# Single replacements in a minibinder for a Paenibacillaceae AMP-binding protein

The target is an AMP-binding protein from Paenibacillaceae, possibly just one domain of it: MESESLTYAELNGRANQLARVLRGKGVGADRIVGILAERSLEMIVGILGILKAGGAYLPIDPDYPAERIGYMLEDSGADILLTQKRLEAQTMGFAGEVLHVDDERLYAGDNTDLDHTGSSKDLAYVIYTSGSQEGRRALSWNTGL

Our starting binder has 63 residues: MDLKNKKYPDDTRVYLDDPEVYDDPDLDYYEVVYSLRFESKDGVVIERLTVPYAKKNKIFLRR

Predicted complex (target, then binder):
Amino acid sequence: MESESLTYAELNGRANQLARVLRGKGVGADRIVGILAERSLEMIVGILGILKAGGAYLPIDPDYPAERIGYMLEDSGADILLTQKRLEAQTMGFAGEVLHVDDERLYAGDNTDLDHTGSSKDLAYVIYTSGSQEGRRALSWNTGL
Amino acid sequence: MDLKNKKYPDDTRVYLDDPEVYDDPDLDYYEVVYSLRFESKDGVVIERLTVPYAKKNKIFLRR
Repeated sequence: MESESLTYAELNGRANQLARVLRGKGVGADRIVGILAERSLEMIVGILGILKAGGAYLPIDPDYPAERIGYMLEDSGADILLTQKRLEAQTMGFAGEVLHVDDERLYAGDNTDLDHTGSSKDLAYVIYTSGSQEGRRALSWNTGL
Repeated sequence: MDLKNKKYPDDTRVYLDDPEVYDDPDLDYYEVVYSLRFESKDGVVIERLTVPYAKKNKIFLRR
């Protein structure tokens, strides 16, 4: 299955709608939201929505064992996980809230750009190495991007 | 990458290209980065942005 493209208006509007859902659930500065999705423009909508809400994204490889996925989410403190409906089984151990980026109900709200709420120094992403204790060192990778 | 602050014409096409894999044979890791390609409606590439995605220790390359 190949997704060819989205227009910028489609990408930006969906990301704005998702960002408002995330803000309503408490996402903001220094909050980490997990994203467990296969490569797709839906994944990009998810990442951009997290960033527009003021949060930081934590990308998680869908092929990791469930125990490893659970560790990353627990260690990072993420209590919201974005995924796709076809990947629901990989999320069964997560105690927080799971949202599906391919659930059209997420994209019903206001699609305009959000007001300024963050700063240029806010955390943008966290990347874990496989089970390594270096998850917190990965935070330094977002500064200057 | 400051993707949340960039603005483009509404009809700009956005593509997700194959990932770039950075594999350093002398280090304990590799990195996966996706690339977004923005094209005008006429097909001219106007910008590319990177999206950091994953980083793995070399021991996982043997899976």

At the site, the binder forms backbone hydrogen bonds with the target's Leu6, Tyr8 and Ala9. It also covers the target's stretch from Arg39 to Ile44, and its fourth strand reaches the target's Tyr57, Pro59 and Tyr125. All structures and binding effects here are computed estimates, which experiments would have to confirm.

Each step replaces one binder residue in the parent sequence, meaning the best design so far, and is judged against that parent.

## Asparagine in place of Phe60

We begin in a loop, where the binder's Phe60 has no consistent target contact. The predicted effect of asparagine is strongly positive, and this becomes the parent sequence.

Asn60 only grazes the target's Ser130, but the binder repositions. Its Asp28, Tyr29 and Tyr30 engage the target's Thr129, Ile127 and Asp61, respectively, while its Val51 leaves the target's Ile44 and its Pro52 loses a hydrogen bond. The gain probably reflects this new pose more than asparagine's own contact.

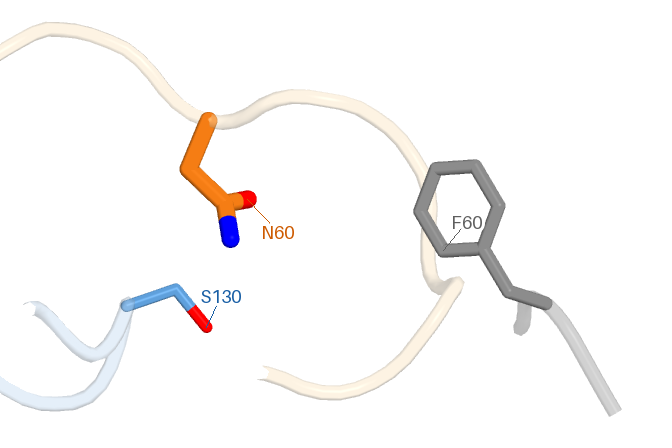
Asparagine in place of Phe60 near the target's Ser130, with the old binder overlaid on the new pose; old side chains are gray, new ones orange and target residues blue. Dashes in these pictures mark polar contacts in a single prediction; the text follows the consensus of the predictions, so the two can differ.

## Leucine in place of Asp17

The binder's Asp17, in a loop, lightly touches the target's Arg39. With leucine, predicted binding is about the same, so we keep the parent. Leucine finds no lasting contact, suggesting that the acid contributes little.

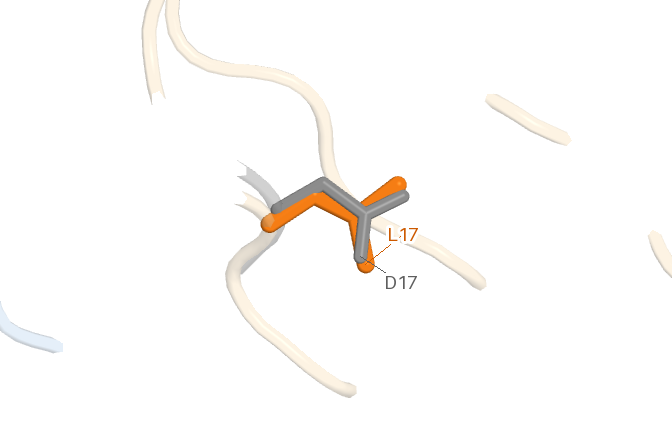
Leucine in place of Asp17, with no target residue close enough to show.

## Threonine in place of Asn5

In the binder's opening loop, Asn5 brushes the target's Thr143. The predicted effect of threonine is neutral, and the parent stands. One small polar residue seems to serve like another: the light touch persists, and a new contact between the binder's Leu61 and the target's Tyr71 brings no evident benefit.

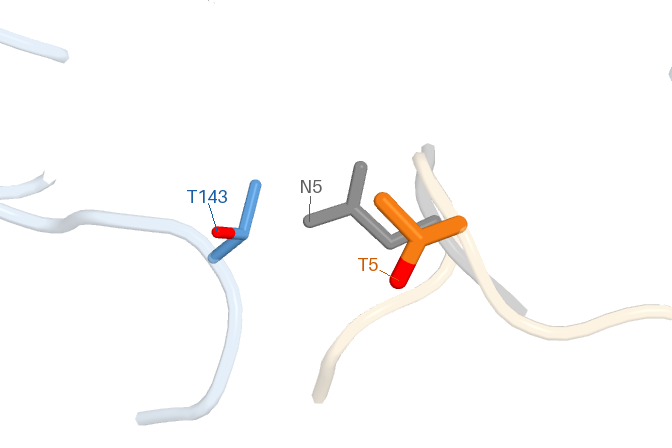
Threonine in place of Asn5, beside the target's Thr143.

## Aspartate in place of Lys56

The binder's loop residue Lys56 forms a salt bridge with the target's Asp63 and rests against its Tyr64. Reversing the charge leaves predicted binding essentially unchanged, and we keep lysine. Aspartate instead makes a salt bridge and a backbone hydrogen bond with the target's Arg68, so one pairing may compensate for the other.

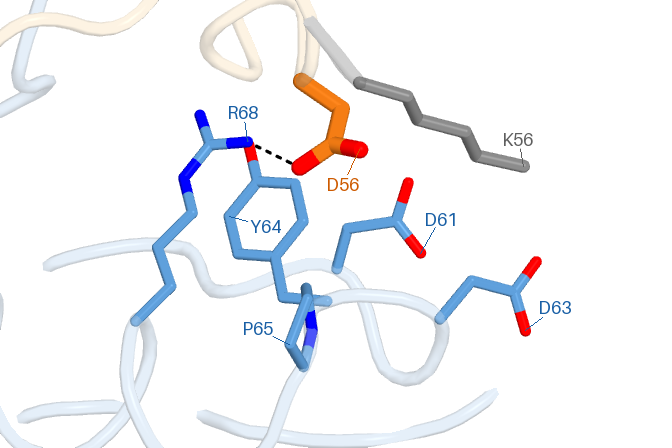
Aspartate in place of Lys56, among the target's Asp63, Tyr64 and Arg68.

## Glutamine in place of Tyr53

On the binder's fourth strand, Tyr53 lies against the target's Pro59, Ile60 and Asp61. Glutamine is predicted to diminish binding, so tyrosine stays.

Glutamine makes only glancing contacts. The pose moves, and the binder's residues 28 to 30 lose the contacts they had gained, although others form along the fourth strand. The broad aromatic ring probably helps seat this side of the binder.

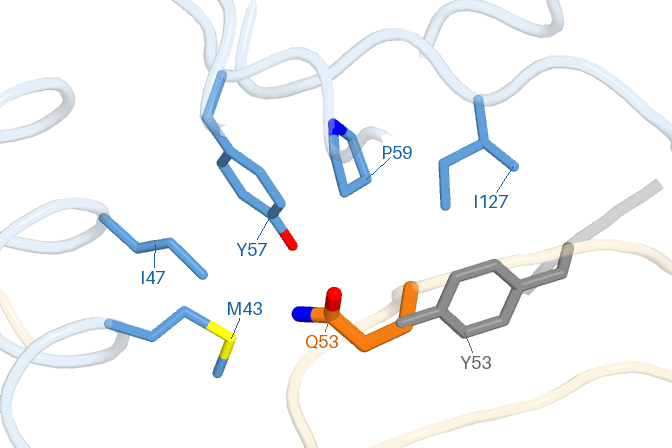
Glutamine in place of Tyr53, with the old binder overlaid on the new pose, near the target's Tyr57, Pro59 and Ile127.

## Proline in place of Ala54

Next door, the binder's Ala54 makes a backbone hydrogen bond with the target's Tyr64. Proline is predicted to boost binding, and we carry it forward alongside Asn60.

The hydrogen bond survives, and the ring now meets the target's Leu58 and Tyr128. As the pose adjusts, the binder's Tyr29 settles against the target's Thr129. Added nonpolar contact is a likely explanation, perhaps helped by proline's stiffer backbone.

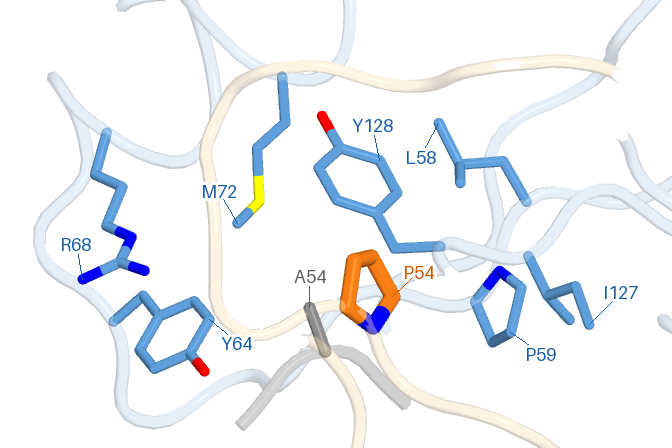
Proline in place of Ala54, with the target's Leu58, Tyr64 and Tyr128.

## Glutamate in place of Leu61

Near the binder's tail, Leu61 just reaches the target's Val126. Glutamate has a neutral predicted effect and is not retained. It has no stable partner, and the binder's Tyr29 loses the target's Thr129; apparently neither lost contact matters much.

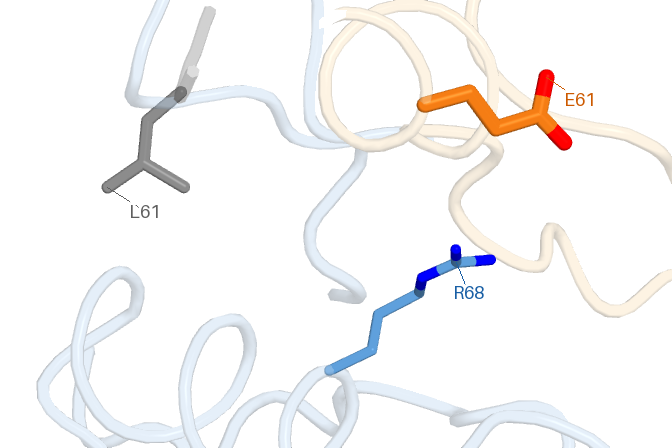
Glutamate in place of Leu61, with the old binder overlaid on the new pose, near the target's Arg68.

## Leucine in place of Val51

Back on the fourth strand, the binder's Val51 sits against the target's Pro59. With leucine, predicted binding is much weaker, and we keep valine.

Leucine meets the target's Tyr57 instead, and the pose changes. The binder's Tyr30, Leu49 and Tyr53 lose contacts with the target's Asp61, Ile47 and Pro59, respectively. Both side chains are hydrophobic, so shape is the likely issue: compact valine suits a strand, and leucine may reach too far.

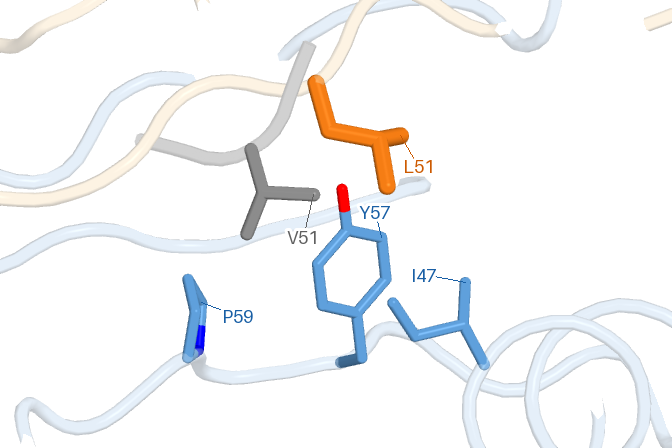
Leucine in place of Val51, facing the target's Ile47, Tyr57 and Pro59.

## Arginine in place of Val14

On the binder's first strand, Val14 pairs its backbone with the target's Leu6 and nestles against the target's Tyr8 and Leu11. The predicted effect of arginine is strongly negative, and the parent stands.

No reliable pose emerges, so we cannot read new contacts. Plausibly, a long, charged side chain cannot fit this hydrophobic spot without disturbing the backbone pairing.

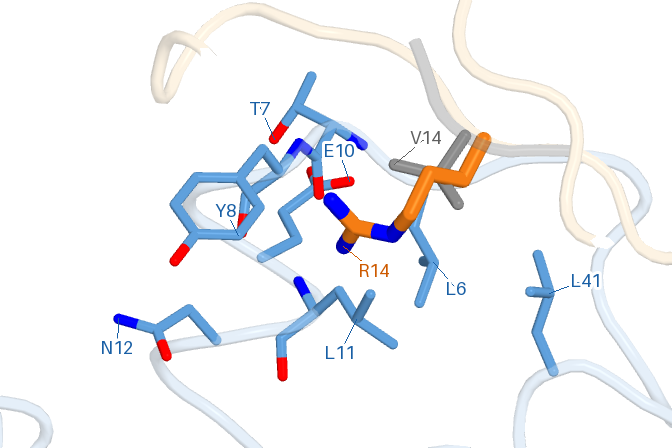
Arginine in place of Val14, overlaid on the parent's pose, by the target's Leu6, Tyr8 and Leu11.

## Phenylalanine in place of Leu16

Further along that strand, the binder's Leu16 contacts the target's Arg39, Ser40, Leu41 and Ile44. Predicted binding is weaker with phenylalanine, so leucine remains.

The ring keeps those partners and adds the target's Met43, but the binder shifts. Touching more residues need not mean fitting better; the extra bulk may push the binder out of position.

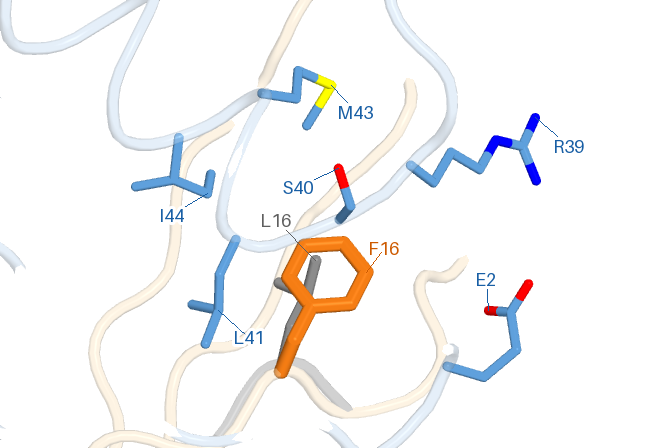
Phenylalanine in place of Leu16, against the target's Arg39, Ser40, Leu41, Met43 and Ile44.

## Glutamine in place of Tyr34

From the binder's third strand, Tyr34 leans on the target's Arg39 and Met43. Glutamine is predicted to diminish binding sharply, and we discard it.

It retains the target's Arg39 but loses Met43. The pose moves, and the binder's Tyr29 and Leu49 lose contacts too. A flexible amide probably cannot cover methionine as an aromatic face does.

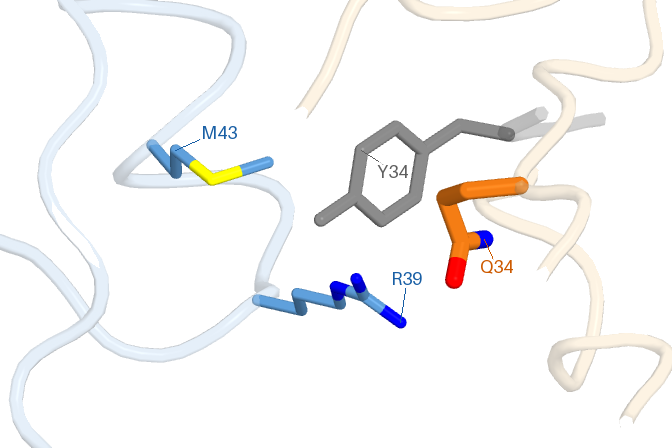
Glutamine in place of Tyr34, beside the target's Arg39 and Met43.

## Leucine in place of Arg62

In the binder's tail, Arg62 lies against the target's Arg136, putting like charges together. With leucine, predicted binding holds level, and the parent stays.

Leucine skims the target's Ile127. The binder's Asn57 gains a hydrogen bond to the target's Arg68, while its Tyr29 and Pro52 lose contacts. Any relief from repulsion seems small or offset.

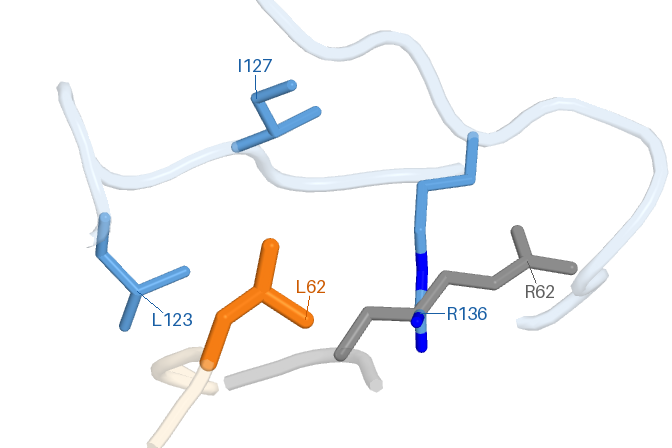
Leucine in place of Arg62, with the old binder overlaid on the new pose, near the target's Ile127 and Arg136.

## Arginine in place of Asn57

The binder's loop residue Asn57 skirts the target's Arg68, Tyr71, Met72 and Asp75. The predicted effect of arginine is neutral, so we leave it behind. The pose shifts and arginine finds no regular partner, suggesting that those faint contacts are dispensable.

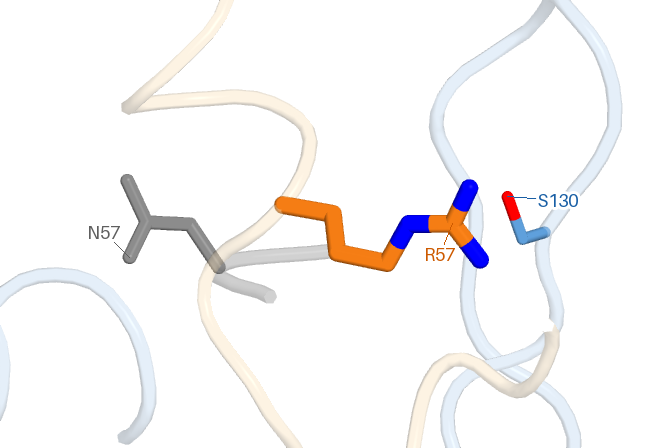
Arginine in place of Asn57, with the old binder overlaid on the new pose, near the target's Ser130.

## Phenylalanine in place of Asn60

Now we undo the first replacement, removing the binder's Asn60, which grazes the target's Ile127 and Arg136. Predicted binding is about the same, and we keep asparagine.

Phenylalanine contacts the target's Thr129, while the binder's Tyr29 loses it. Asparagine's earlier advantage therefore seems to depend on context; with Pro54 present, the binder may no longer need it.

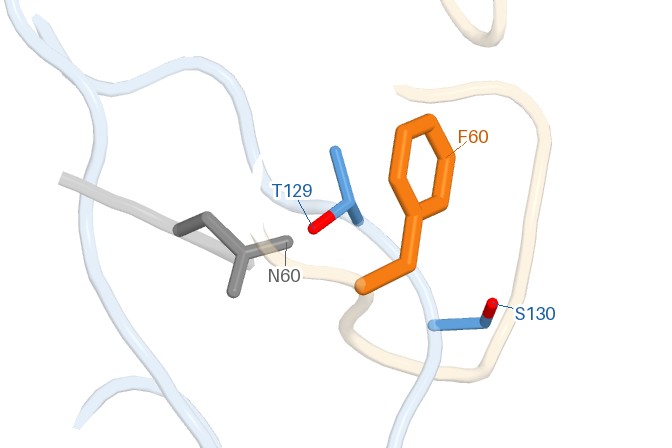
Phenylalanine in place of Asn60, with the old binder overlaid on the new pose, by the target's Thr129 and Ser130.

## Glutamate in place of Arg62

We return to the binder's Arg62, next to the target's positively charged Arg136. Glutamate makes no appreciable difference to predicted binding, and the parent stands. No salt bridge or other persistent contact forms. Taken with leucine, this suggests that charge matters little at this position.

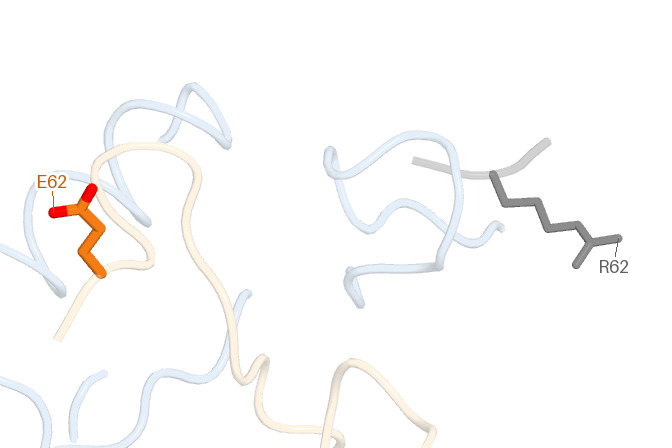
Glutamate in place of Arg62, with the old binder overlaid on the new pose and no target residue close enough to show.

## Phenylalanine in place of Leu49

The binder's Leu49, on the fourth strand, rests on the target's Ile47. Phenylalanine leaves predicted binding roughly unchanged and is not adopted. Its ring meets the target's Ile44 instead, probably trading one hydrophobic contact for a comparable one.

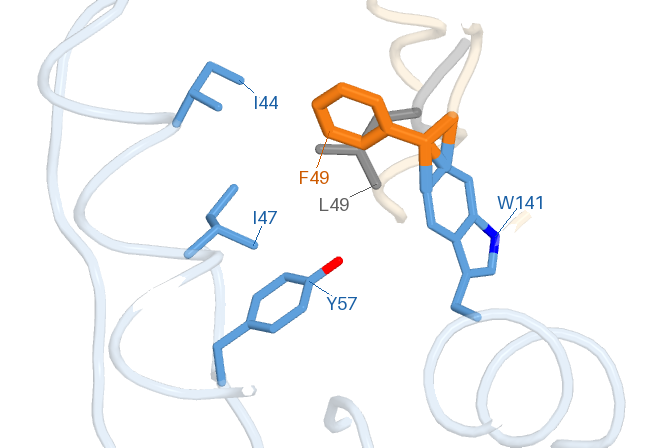
Phenylalanine in place of Leu49, near the target's Ile44 and Ile47.

## Serine in place of Ile59

The binder's loop residue Ile59 touches the target's Leu58 and makes a backbone hydrogen bond with the target's Asp75. For serine, the predicted effect is neutral, and we keep the parent. The pose moves and serine holds neither partner; the contacts do not explain why this costs so little.

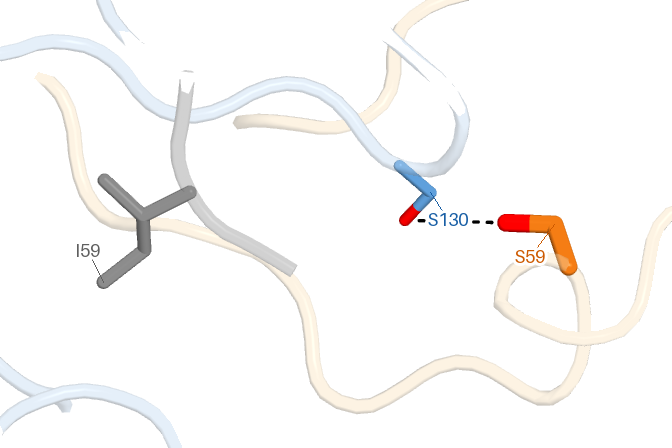
Serine in place of Ile59, with the old binder overlaid on the new pose, near the target's Ser130.

## Arginine in place of Lys56

In the current parent, the binder's Lys56 only brushes the target's Arg68, Met72 and Tyr128. Predicted binding is similar with arginine, so lysine stays. Arginine keeps the charge and light contact with the first two, consistent with a loosely engaged loop position.

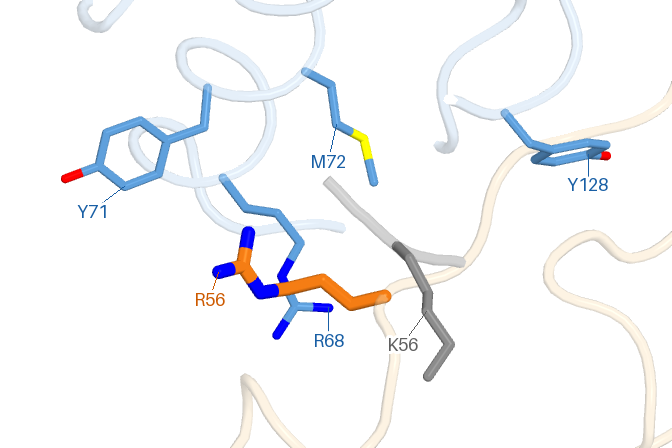
Arginine in place of Lys56, by the target's Arg68, Met72 and Tyr128.

## Glutamate in place of Asp18

In the loop after the binder's first strand, Asp18 forms a salt bridge with the target's Arg39. The longer acid has a neutral predicted effect and is not kept. The pose shifts and the bridge disappears, so this pairing may add little, perhaps because water competes for both charges.

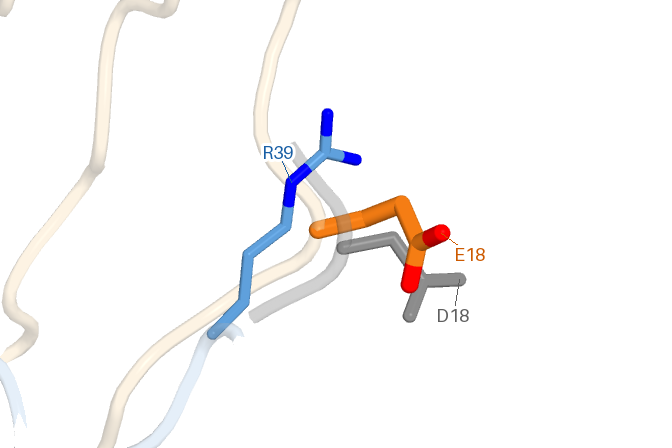
Glutamate in place of Asp18, near the target's Arg39.

## What this target wants from a binder

The best design carries asparagine in place of Phe60 and proline in place of Ala54: MDLKNKKYPDDTRVYLDDPEVYDDPDLDYYEVVYSLRFESKDGVVIERLTVPYPKKNKINLRR

Its predicted binding is much stronger than the starting binder's, and its interface is modelled with confidence.

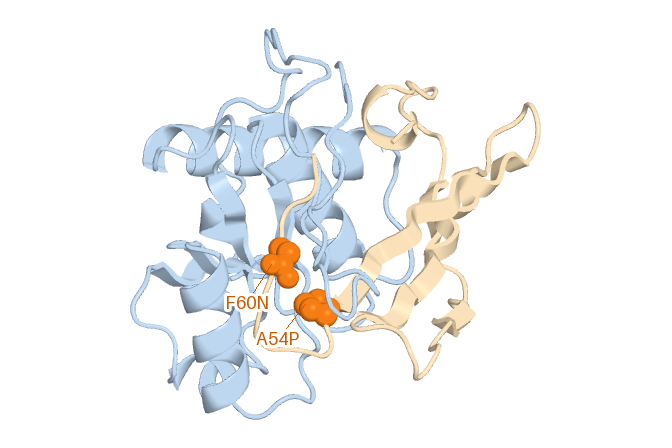
The final complex, with the target pale blue, the binder pale orange and the replaced side chains as orange spheres.

The predictions favor closely fitted nonpolar side chains on the binder's strands. Valine suits binder position 14, where the backbone pairs with the target's Leu6, and leucine suits position 16, against the target's Leu41 and Ile44. Tyrosine is favored at 34, over the target's Met43. Around the target's Pro59, the preferred binder residues are compact valine at 51, aromatic tyrosine at 53 and proline at 54, which reaches the target's Leu58 and Tyr128.

The binder's loops are more permissive: asparagine at 60 helps in the starting context, but the charge changes tried bring no predicted gain. What the predictions advise against is arginine at binder position 14, extra bulk at 16 or 51, and giving up the aromatic rings at 34 and 53 for glutamine.